Fitting an antibody to a JAB domain protein

The site on this JAB domain-containing protein from Hyphomicrobiales poses a mixed chemical problem. Arginine and lysine side chains, which carry positive charge and favor water, lie close to greasy tryptophans and leucines. A binder has to accommodate both on one surface.

The target sequence: MWLVLGLRSRGQGRRESGAFLLGKWNGSTGRVKRVVFYDDLDPNAYQHGIITFHGHGLAALWAICRNTGLEVLADCHTHGNQNTGQSVTDQRNPMIPEVGHVALIFPHFAHMAPWTARGVGVHQYLGSFRWCRHDKDGLSDRIRLLLW

The starting antibody Fv: VH: QVQLQQSDAELVKPGASVKISCKASGYTFTDYYMHWAKQKPEQGLEWIGYIDPFDDDTKYNEKFKGKATLTADKSSSTAYMQLNSLTSEDSAVYFCKREGLAHWGQGTTLTVSS VL: DIQMTQSPASLSVSVGETVTITCRASENIYDILAWYQQKQGKSPQLLVYAADKLFDGVPSRFSGSGSGTQYSLKINSLQSEDFGSYYCQHEQDFILTFGGGTRLEIK

Co-folded model of the target and the binder:
């Protein structure tokens, strides 16, 4: 619920916003424990209409992970329209460049029902800038994110 | 349809302990956090804490650390809150609330009286 | 820690009047705010979520507004069934914060 609302509010109806989803895996199920919005880690994360981090933003993320014992389960960001596929820029710039990492894309600057993941694009990093897409009904059998 | 059924009202003596239950139905119990809240007569709501039935992770409002203990039983889809060392300040209505916005238990009235 | 300050604490009004209840957050809460109605002896019931979205089945005389740190619930043309208590609520990292509540009484 508050993930969708946070993305919506921080996007201001006119720009992309993003967050890291922190939590724990149990098999292929990821239980989200905390959401860390990009602009809380780096106030300039949206400065040029491109979601990028400086090193201090990633260092702050890793400090949170160490202090909480949580892992990064996924990152997410918004698109301004219904298209929840990755752009070439998205594909070339994995936020967490580890095989198995999940990226979520929310449509319409997160102007969607806040209690569902329906319509969210689900992408998993395979390495070497390759990705696979899992967004049947929002989640695949291989990866579950318990967020609502 | 989601339902949260709480245990009956309790009348207890100071110094005792009580365990309040919240039985969940109509959804997958381990998919959602369970919150607890306190409301004294003519006063506001206070968040006590949550339990995540997925992995039994808990978090407490500092005011209730040492007072409240939250547990969950996956096999019966029931969350529990134990209150220890009861005093008259613990007399209140206690609610369970599922993660999300709309789903509250009916409340359990606790009266601590000598 | 985020603090929620709700005002007024109580209000005595007549049927047909318009009422505004406010909730102020100690920092930006990004519209992550809900309003609850609680009738005496009952559990809270959701009225508004996302600061301004009316929950299903709630009469249109209720409306929410605000952004940043300042939020309001408005009740137009108050009905006899609207008397009771009202609470704002914020959530972050599964930690719930309630406003202090507003008791709405018949004048």

Antibody residues are marked HC (heavy chain) or LC (light chain), and all others belong to the target; numbering runs sequentially along each chain. Every structure and binding effect here is inferred by computation, not observed. Each variant adds one mutation to the incumbent, the best design so far, and is compared with it.

1. Problem: What does HC p.Glu99Phe do in CDR-H3? Solution: It is expected to enhance affinity. The glutamate forms a salt bridge with target Arg31, whereas the phenylalanine packs against Trp2 and Trp148, and HC Tyr33 also gains contact with Trp148. Covering tryptophan surface is probably worth more here than the lost charge pair. This variant becomes the incumbent.

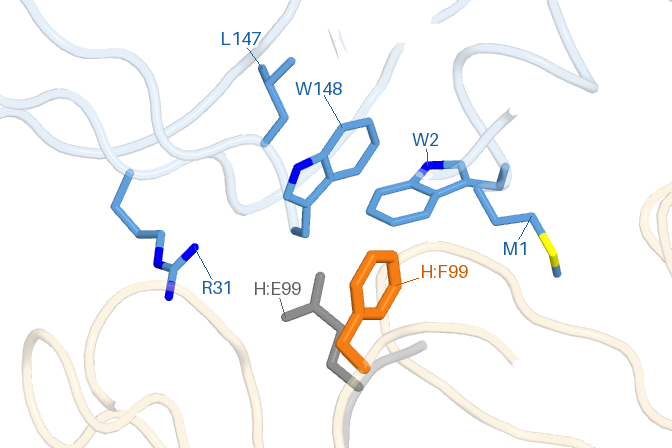
HC p.Glu99Phe, with the old side chain in gray, the new one in orange, and target Met1, Trp2, Arg31, Leu147 and Trp148 in blue. Dashes in these pictures mark polar contacts in a single prediction; the text counts only contacts that most of the models share.

2. Problem: How does LC p.Tyr30Phe fare in CDR-L1? Solution: Predicted affinity holds steady, so the incumbent stays. Either ring rests on target Arg10, and the phenylalanine's backbone adds a hydrogen bond to Ser9. Nearby, Trp2 gains LC Gln92 as a partner but loses HC Phe99. The tyrosine hydroxyl seems dispensable.

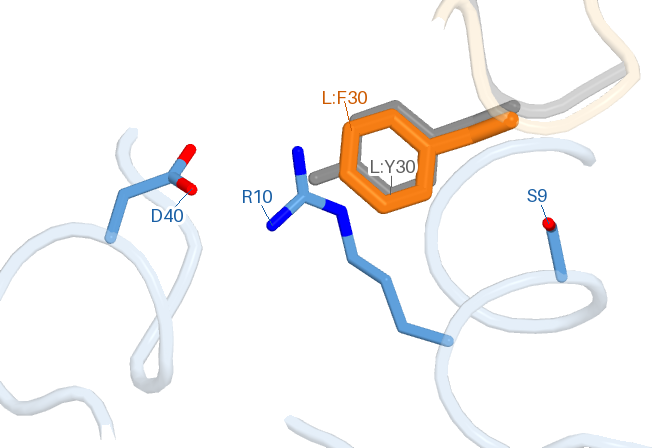
LC p.Tyr30Phe beside target Ser9, Arg10 and Asp40.

3. Problem: What follows from LC p.Ile32Phe, in the same loop? Solution: Affinity is expected to fall, and the variant is set aside. Both side chains pack against target Trp2 and Leu5, so the contacts alone do not explain the loss. A flat ring may fit this spot less well than a compact, branched side chain.

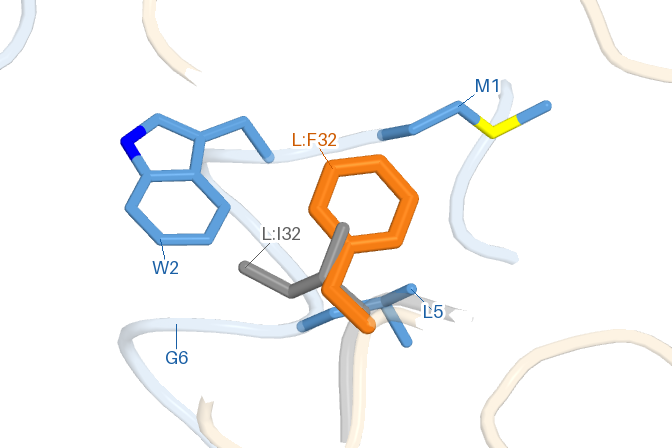
LC p.Ile32Phe with target Met1, Trp2, Leu5 and Gly6.

4. Problem: What is the effect of HC p.Asp55Thr in CDR-H2? Solution: The mutation is expected to reduce affinity sharply and is dropped. The aspartate pairs with target Lys33, but with threonine the complex cannot be modelled reliably. Losing that salt bridge is a plausible cause, since threonine has no charge to offer the lysine.

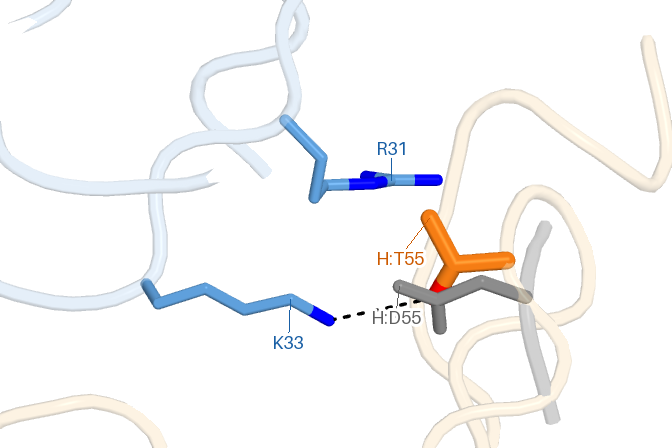
HC p.Asp55Thr near target Arg31 and Lys33.

5. Problem: Back in CDR-L1, what about LC p.Ile32Trp? Solution: A large reduction in affinity is expected, and isoleucine stays. Its packing on target Trp2 and Leu5 gives way to a model with no dependable binding position. Together with the phenylalanine result, this suggests little room for a bulky ring.

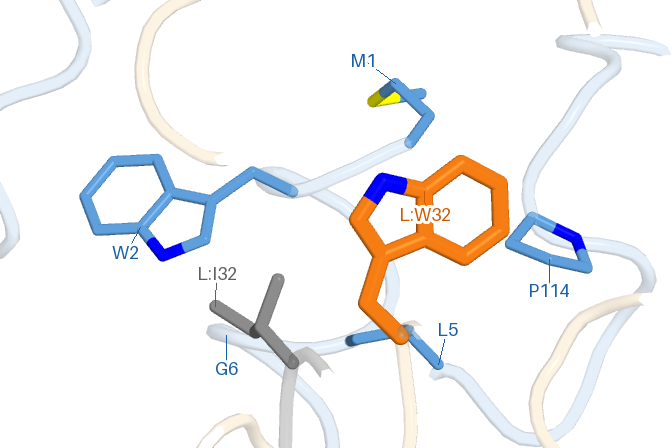
LC p.Ile32Trp among target Met1, Trp2, Leu5, Gly6 and Pro114.

6. Problem: How does LC p.Phe94Met play out in CDR-L3? Solution: It is expected to reduce affinity and is not kept. Phenylalanine lies against both Lys33 and Trp148 of the target, while methionine retains only Trp148. Trp2 also trades HC Phe99 for LC His90 and LC Gln92. A broad, rigid ring probably spans the lysine and tryptophan better than a flexible chain.

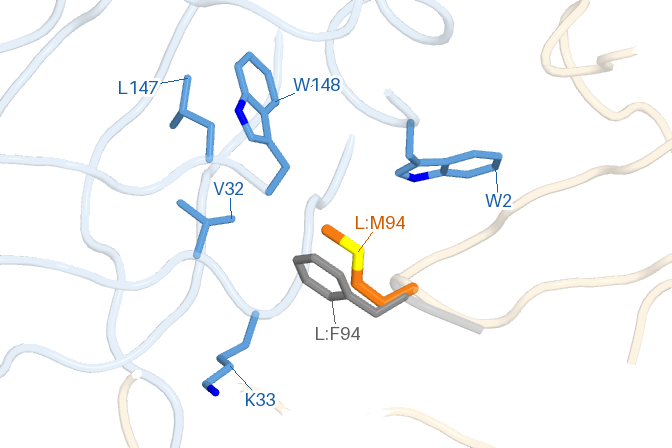
LC p.Phe94Met with target Trp2, Val32, Lys33, Leu147 and Trp148.

7. Problem: What happens with the polar substitution LC p.Ile32Gln? Solution: Expected affinity drops steeply, leaving the incumbent in place. No trustworthy arrangement of the complex emerges. An amide is likely a poor substitute for hydrocarbon against target Trp2 and Leu5, so this position appears to need both nonpolar character and modest size.

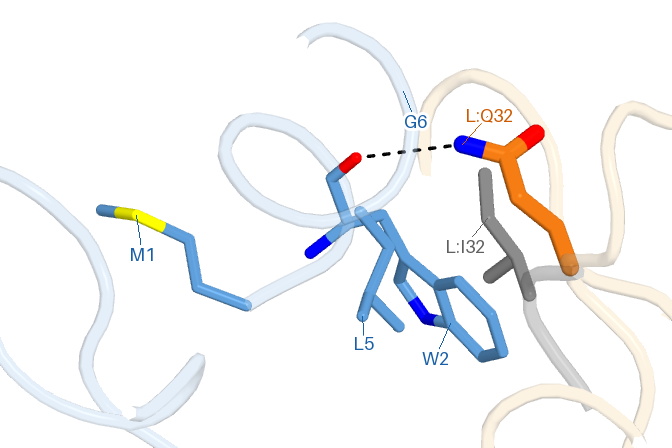
LC p.Ile32Gln alongside target Met1, Trp2, Leu5 and Gly6.

8. Problem: What does the framework mutation LC p.Tyr49Arg bring? Solution: It is expected to reduce affinity greatly and is discarded. Tyrosine packs on target Pro114 and Trp115, but arginine reaches only Trp115. HC Phe99 also loses Trp2, and LC Tyr30 loses Arg10. This nonpolar loop seems to suit a ring, and added positive charge may be unwelcome at an already basic site.

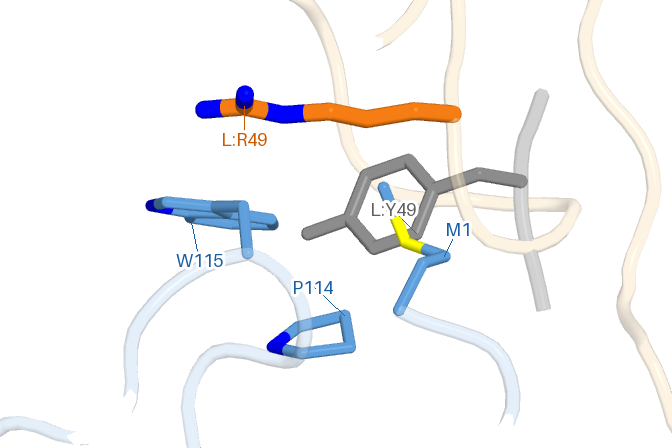
LC p.Tyr49Arg facing target Met1, Pro114 and Trp115.

9. Problem: Where does HC p.Tyr33Met, in CDR-H1, leave the design? Solution: Affinity is expected to stay much the same, and tyrosine is retained. It packs on target Arg31 and Trp148 and hydrogen-bonds to the Val32 backbone, whereas methionine only grazes Arg31, Val32 and Lys33. The contacts do not explain why so much can be given up at so little cost.

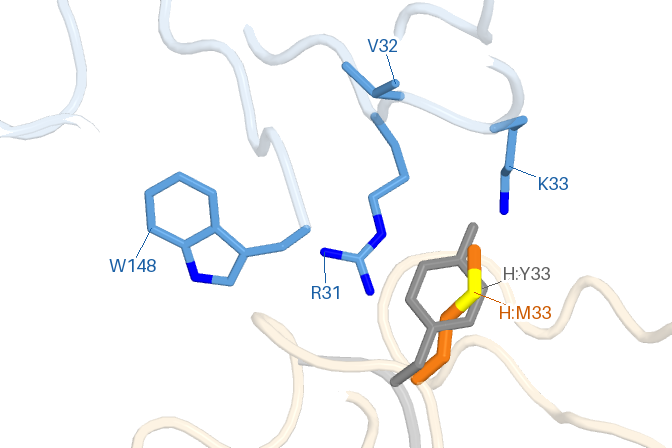
HC p.Tyr33Met with target Arg31, Val32, Lys33 and Trp148.

10. Problem: What comes of LC p.Asp31Ser in CDR-L1? Solution: No real change in affinity is expected, so the incumbent stands. Aspartate just brushes target Ser9, and serine has no lasting partner. HC Phe99 shifts from Trp2 to Trp115, while LC Gln92 picks up Trp2. The mutated position appears peripheral.

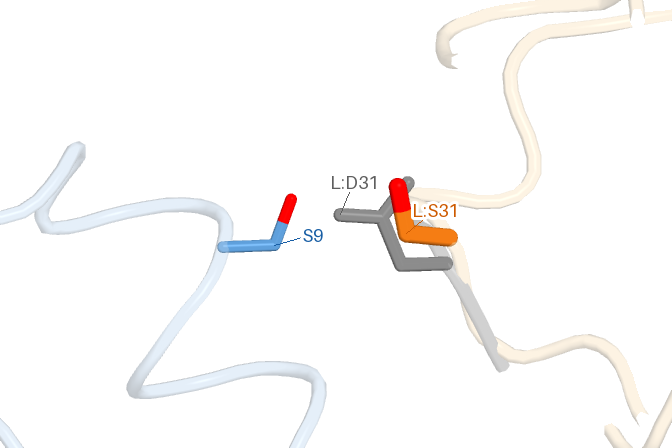
LC p.Asp31Ser next to target Ser9.

11. Problem: How does LC p.Asp93Asn affect CDR-L3? Solution: This mutation is expected to enhance affinity, and it joins HC Phe99 in the new incumbent. Both residues pack on target Arg34 and hydrogen-bond to the Val35 backbone, so the contacts leave the gain unexplained. The salt bridge to Arg34 in the starting model is already absent before this change. A neutral amide may be cheaper to pull out of water than a carboxylate with no charge partner.

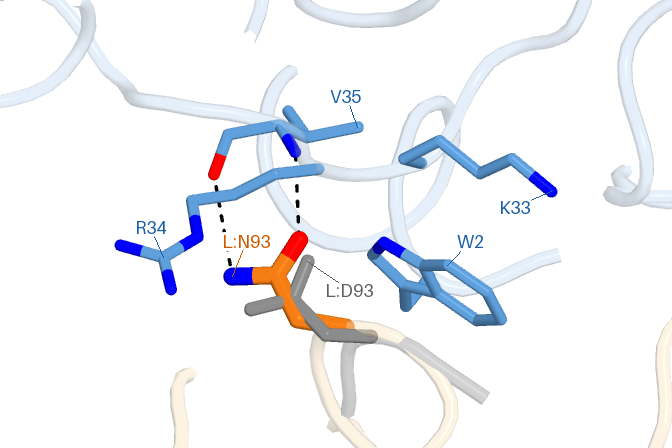
LC p.Asp93Asn with target Trp2, Lys33, Arg34 and Val35.

12. Problem: What is the result of HC p.Leu101Pro in CDR-H3? Solution: Enhanced affinity is expected, and the proline is carried forward. Leucine touches target Met1 and Trp115, and proline keeps only Trp115. Elsewhere, HC Phe99 gains Trp115, HC Asp31 gains Leu146 and LC Ile32 gains Gly6, while LC Tyr30 loses packing on Ser9 and LC Phe94 loses Trp2. Proline restricts the backbone and may hold the loop in a shape that seats its neighbors better.

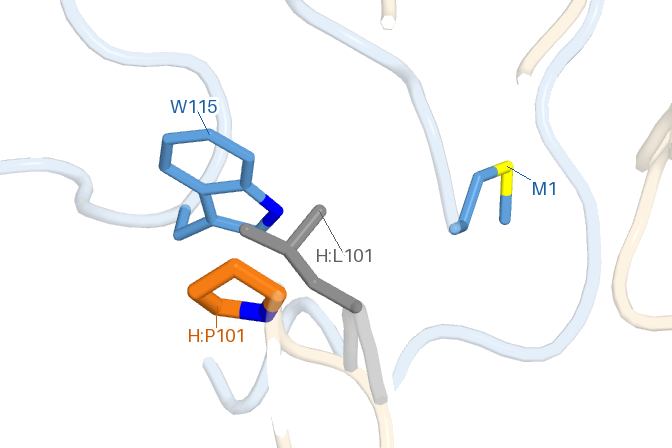
HC p.Leu101Pro beside target Met1 and Trp115.

13. Problem: Returning to CDR-L3, how does LC p.Asn93Trp compare? Solution: It is expected to lower affinity, so asparagine remains. Tryptophan still packs on target Arg34 and Val35 but lacks the hydrogen bond to the Val35 backbone. Across the residues tried here, a small, neutral hydrogen-bonding group seems the best match for this strand.

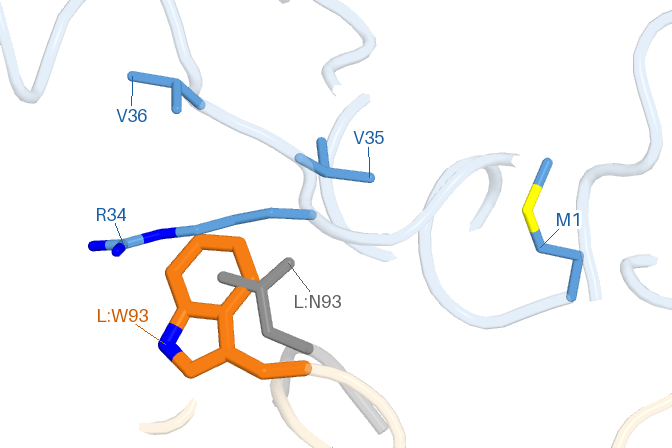
LC p.Asn93Trp with target Met1, Arg34, Val35 and Val36.

14. Problem: What does HC p.Asp52Gly do in CDR-H2? Solution: Expected affinity is essentially unchanged, and the incumbent is kept. Aspartate forms salt bridges with target Arg31 and Lys33, while glycine makes no stable contact. HC Tyr33 also loses its bond to Val32 and its packing on Trp148. These losses do not account for the neutral result, though HC Asp55 and HC Asp57 may supply enough negative charge.

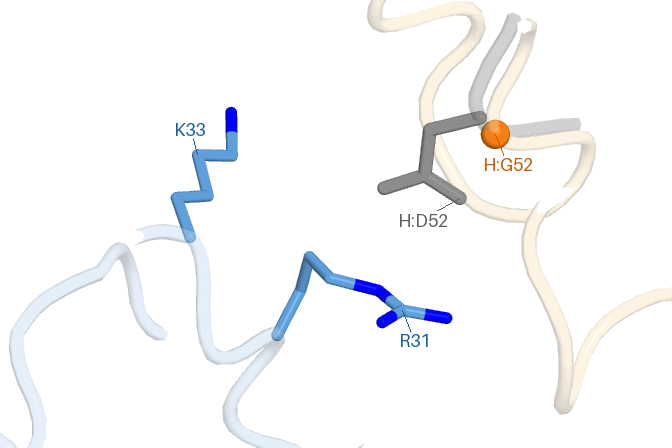
HC p.Asp52Gly near target Arg31 and Lys33.

15. Problem: How does the design respond to HC p.Tyr32Gln in CDR-H1? Solution: A severe loss of affinity is expected, and the variant is rejected. Glutamine still touches target Trp148, as tyrosine does, and adds a hydrogen bond to its backbone. However, HC Tyr33 loses both its packing and its backbone hydrogen bond with Trp148, and HC Asp31 loses Leu146. New contacts from HC Thr30 to Arg31 and LC Asp31 to Ser9 do not compensate. The ring probably helps position the whole loop against the end of the target chain.

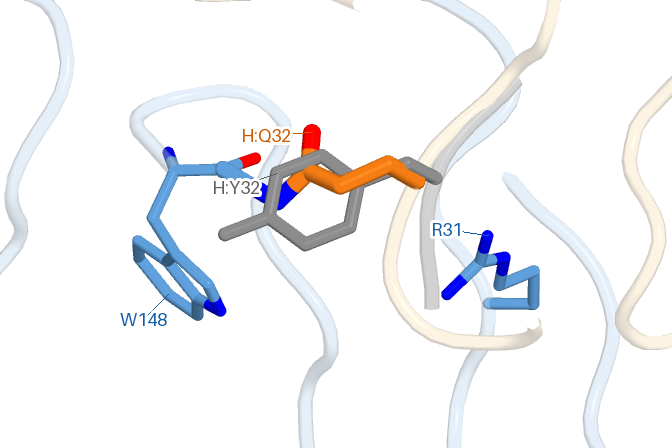
HC p.Tyr32Gln with target Arg31 and Trp148.

16. Problem: What about HC p.Thr30Phe, also in CDR-H1? Solution: The expected effect on affinity is negligible, and threonine stays. It skims target Arg31 and Leu146, and phenylalanine merely adds a glancing contact with Arg144. At the rim of the interface, the ring apparently finds little surface to cover.

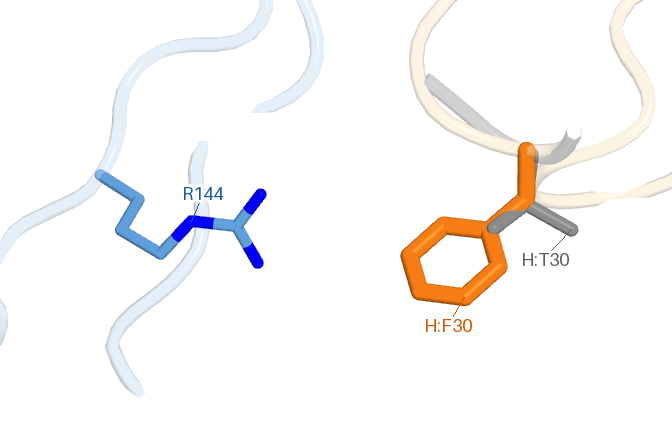
HC p.Thr30Phe beside target Arg144.

The best design overall is variant 12, which combines HC p.Glu99Phe, LC p.Asp93Asn and HC p.Leu101Pro. It is expected to bind far more tightly than the starting antibody, and its interface is modelled with confidence.

Its sequence: VH: QVQLQQSDAELVKPGASVKISCKASGYTFTDYYMHWAKQKPEQGLEWIGYIDPFDDDTKYNEKFKGKATLTADKSSSTAYMQLNSLTSEDSAVYFCKRFGPAHWGQGTTLTVSS VL: DIQMTQSPASLSVSVGETVTITCRASENIYDILAWYQQKQGKSPQLLVYAADKLFDGVPSRFSGSGSGTQYSLKINSLQSEDFGSYYCQHEQNFILTFGGGTRLEIK

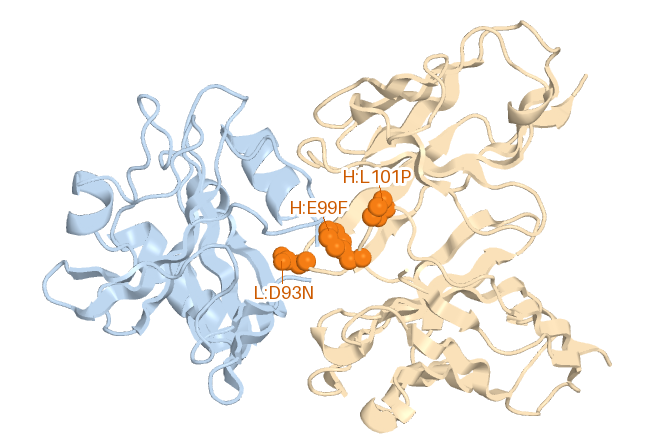
The final complex, with the target in pale blue, the antibody in pale orange and the side chains that differ from the start as orange spheres.

The predictions favor a binder that covers this target's tryptophans with well-fitted nonpolar groups. HC Phe99 is central, reaching Met1, Trp2, Pro114, Trp115 and Trp148. Aromatic rings are also preferred at HC 32 against Trp148, LC 94 against Lys33 and Trp148, and LC 49 against Pro114 and Trp115. LC 32 is best served by a compact isoleucine against Trp2 and Leu5, and HC 101 by proline beside Trp115.

Among polar contacts, the predictions favor an aspartate at HC 55 for Lys33 and a small neutral amide at LC 93 for the Val35 backbone. HC 30, 33 and 52 and LC 30 and 31 each tolerate the substitution tried. The changes to avoid are bulky rings at LC 32 or LC 93, glutamine at HC 32 or LC 32, arginine at LC 49, methionine at LC 94, and loss of the charge at HC 55.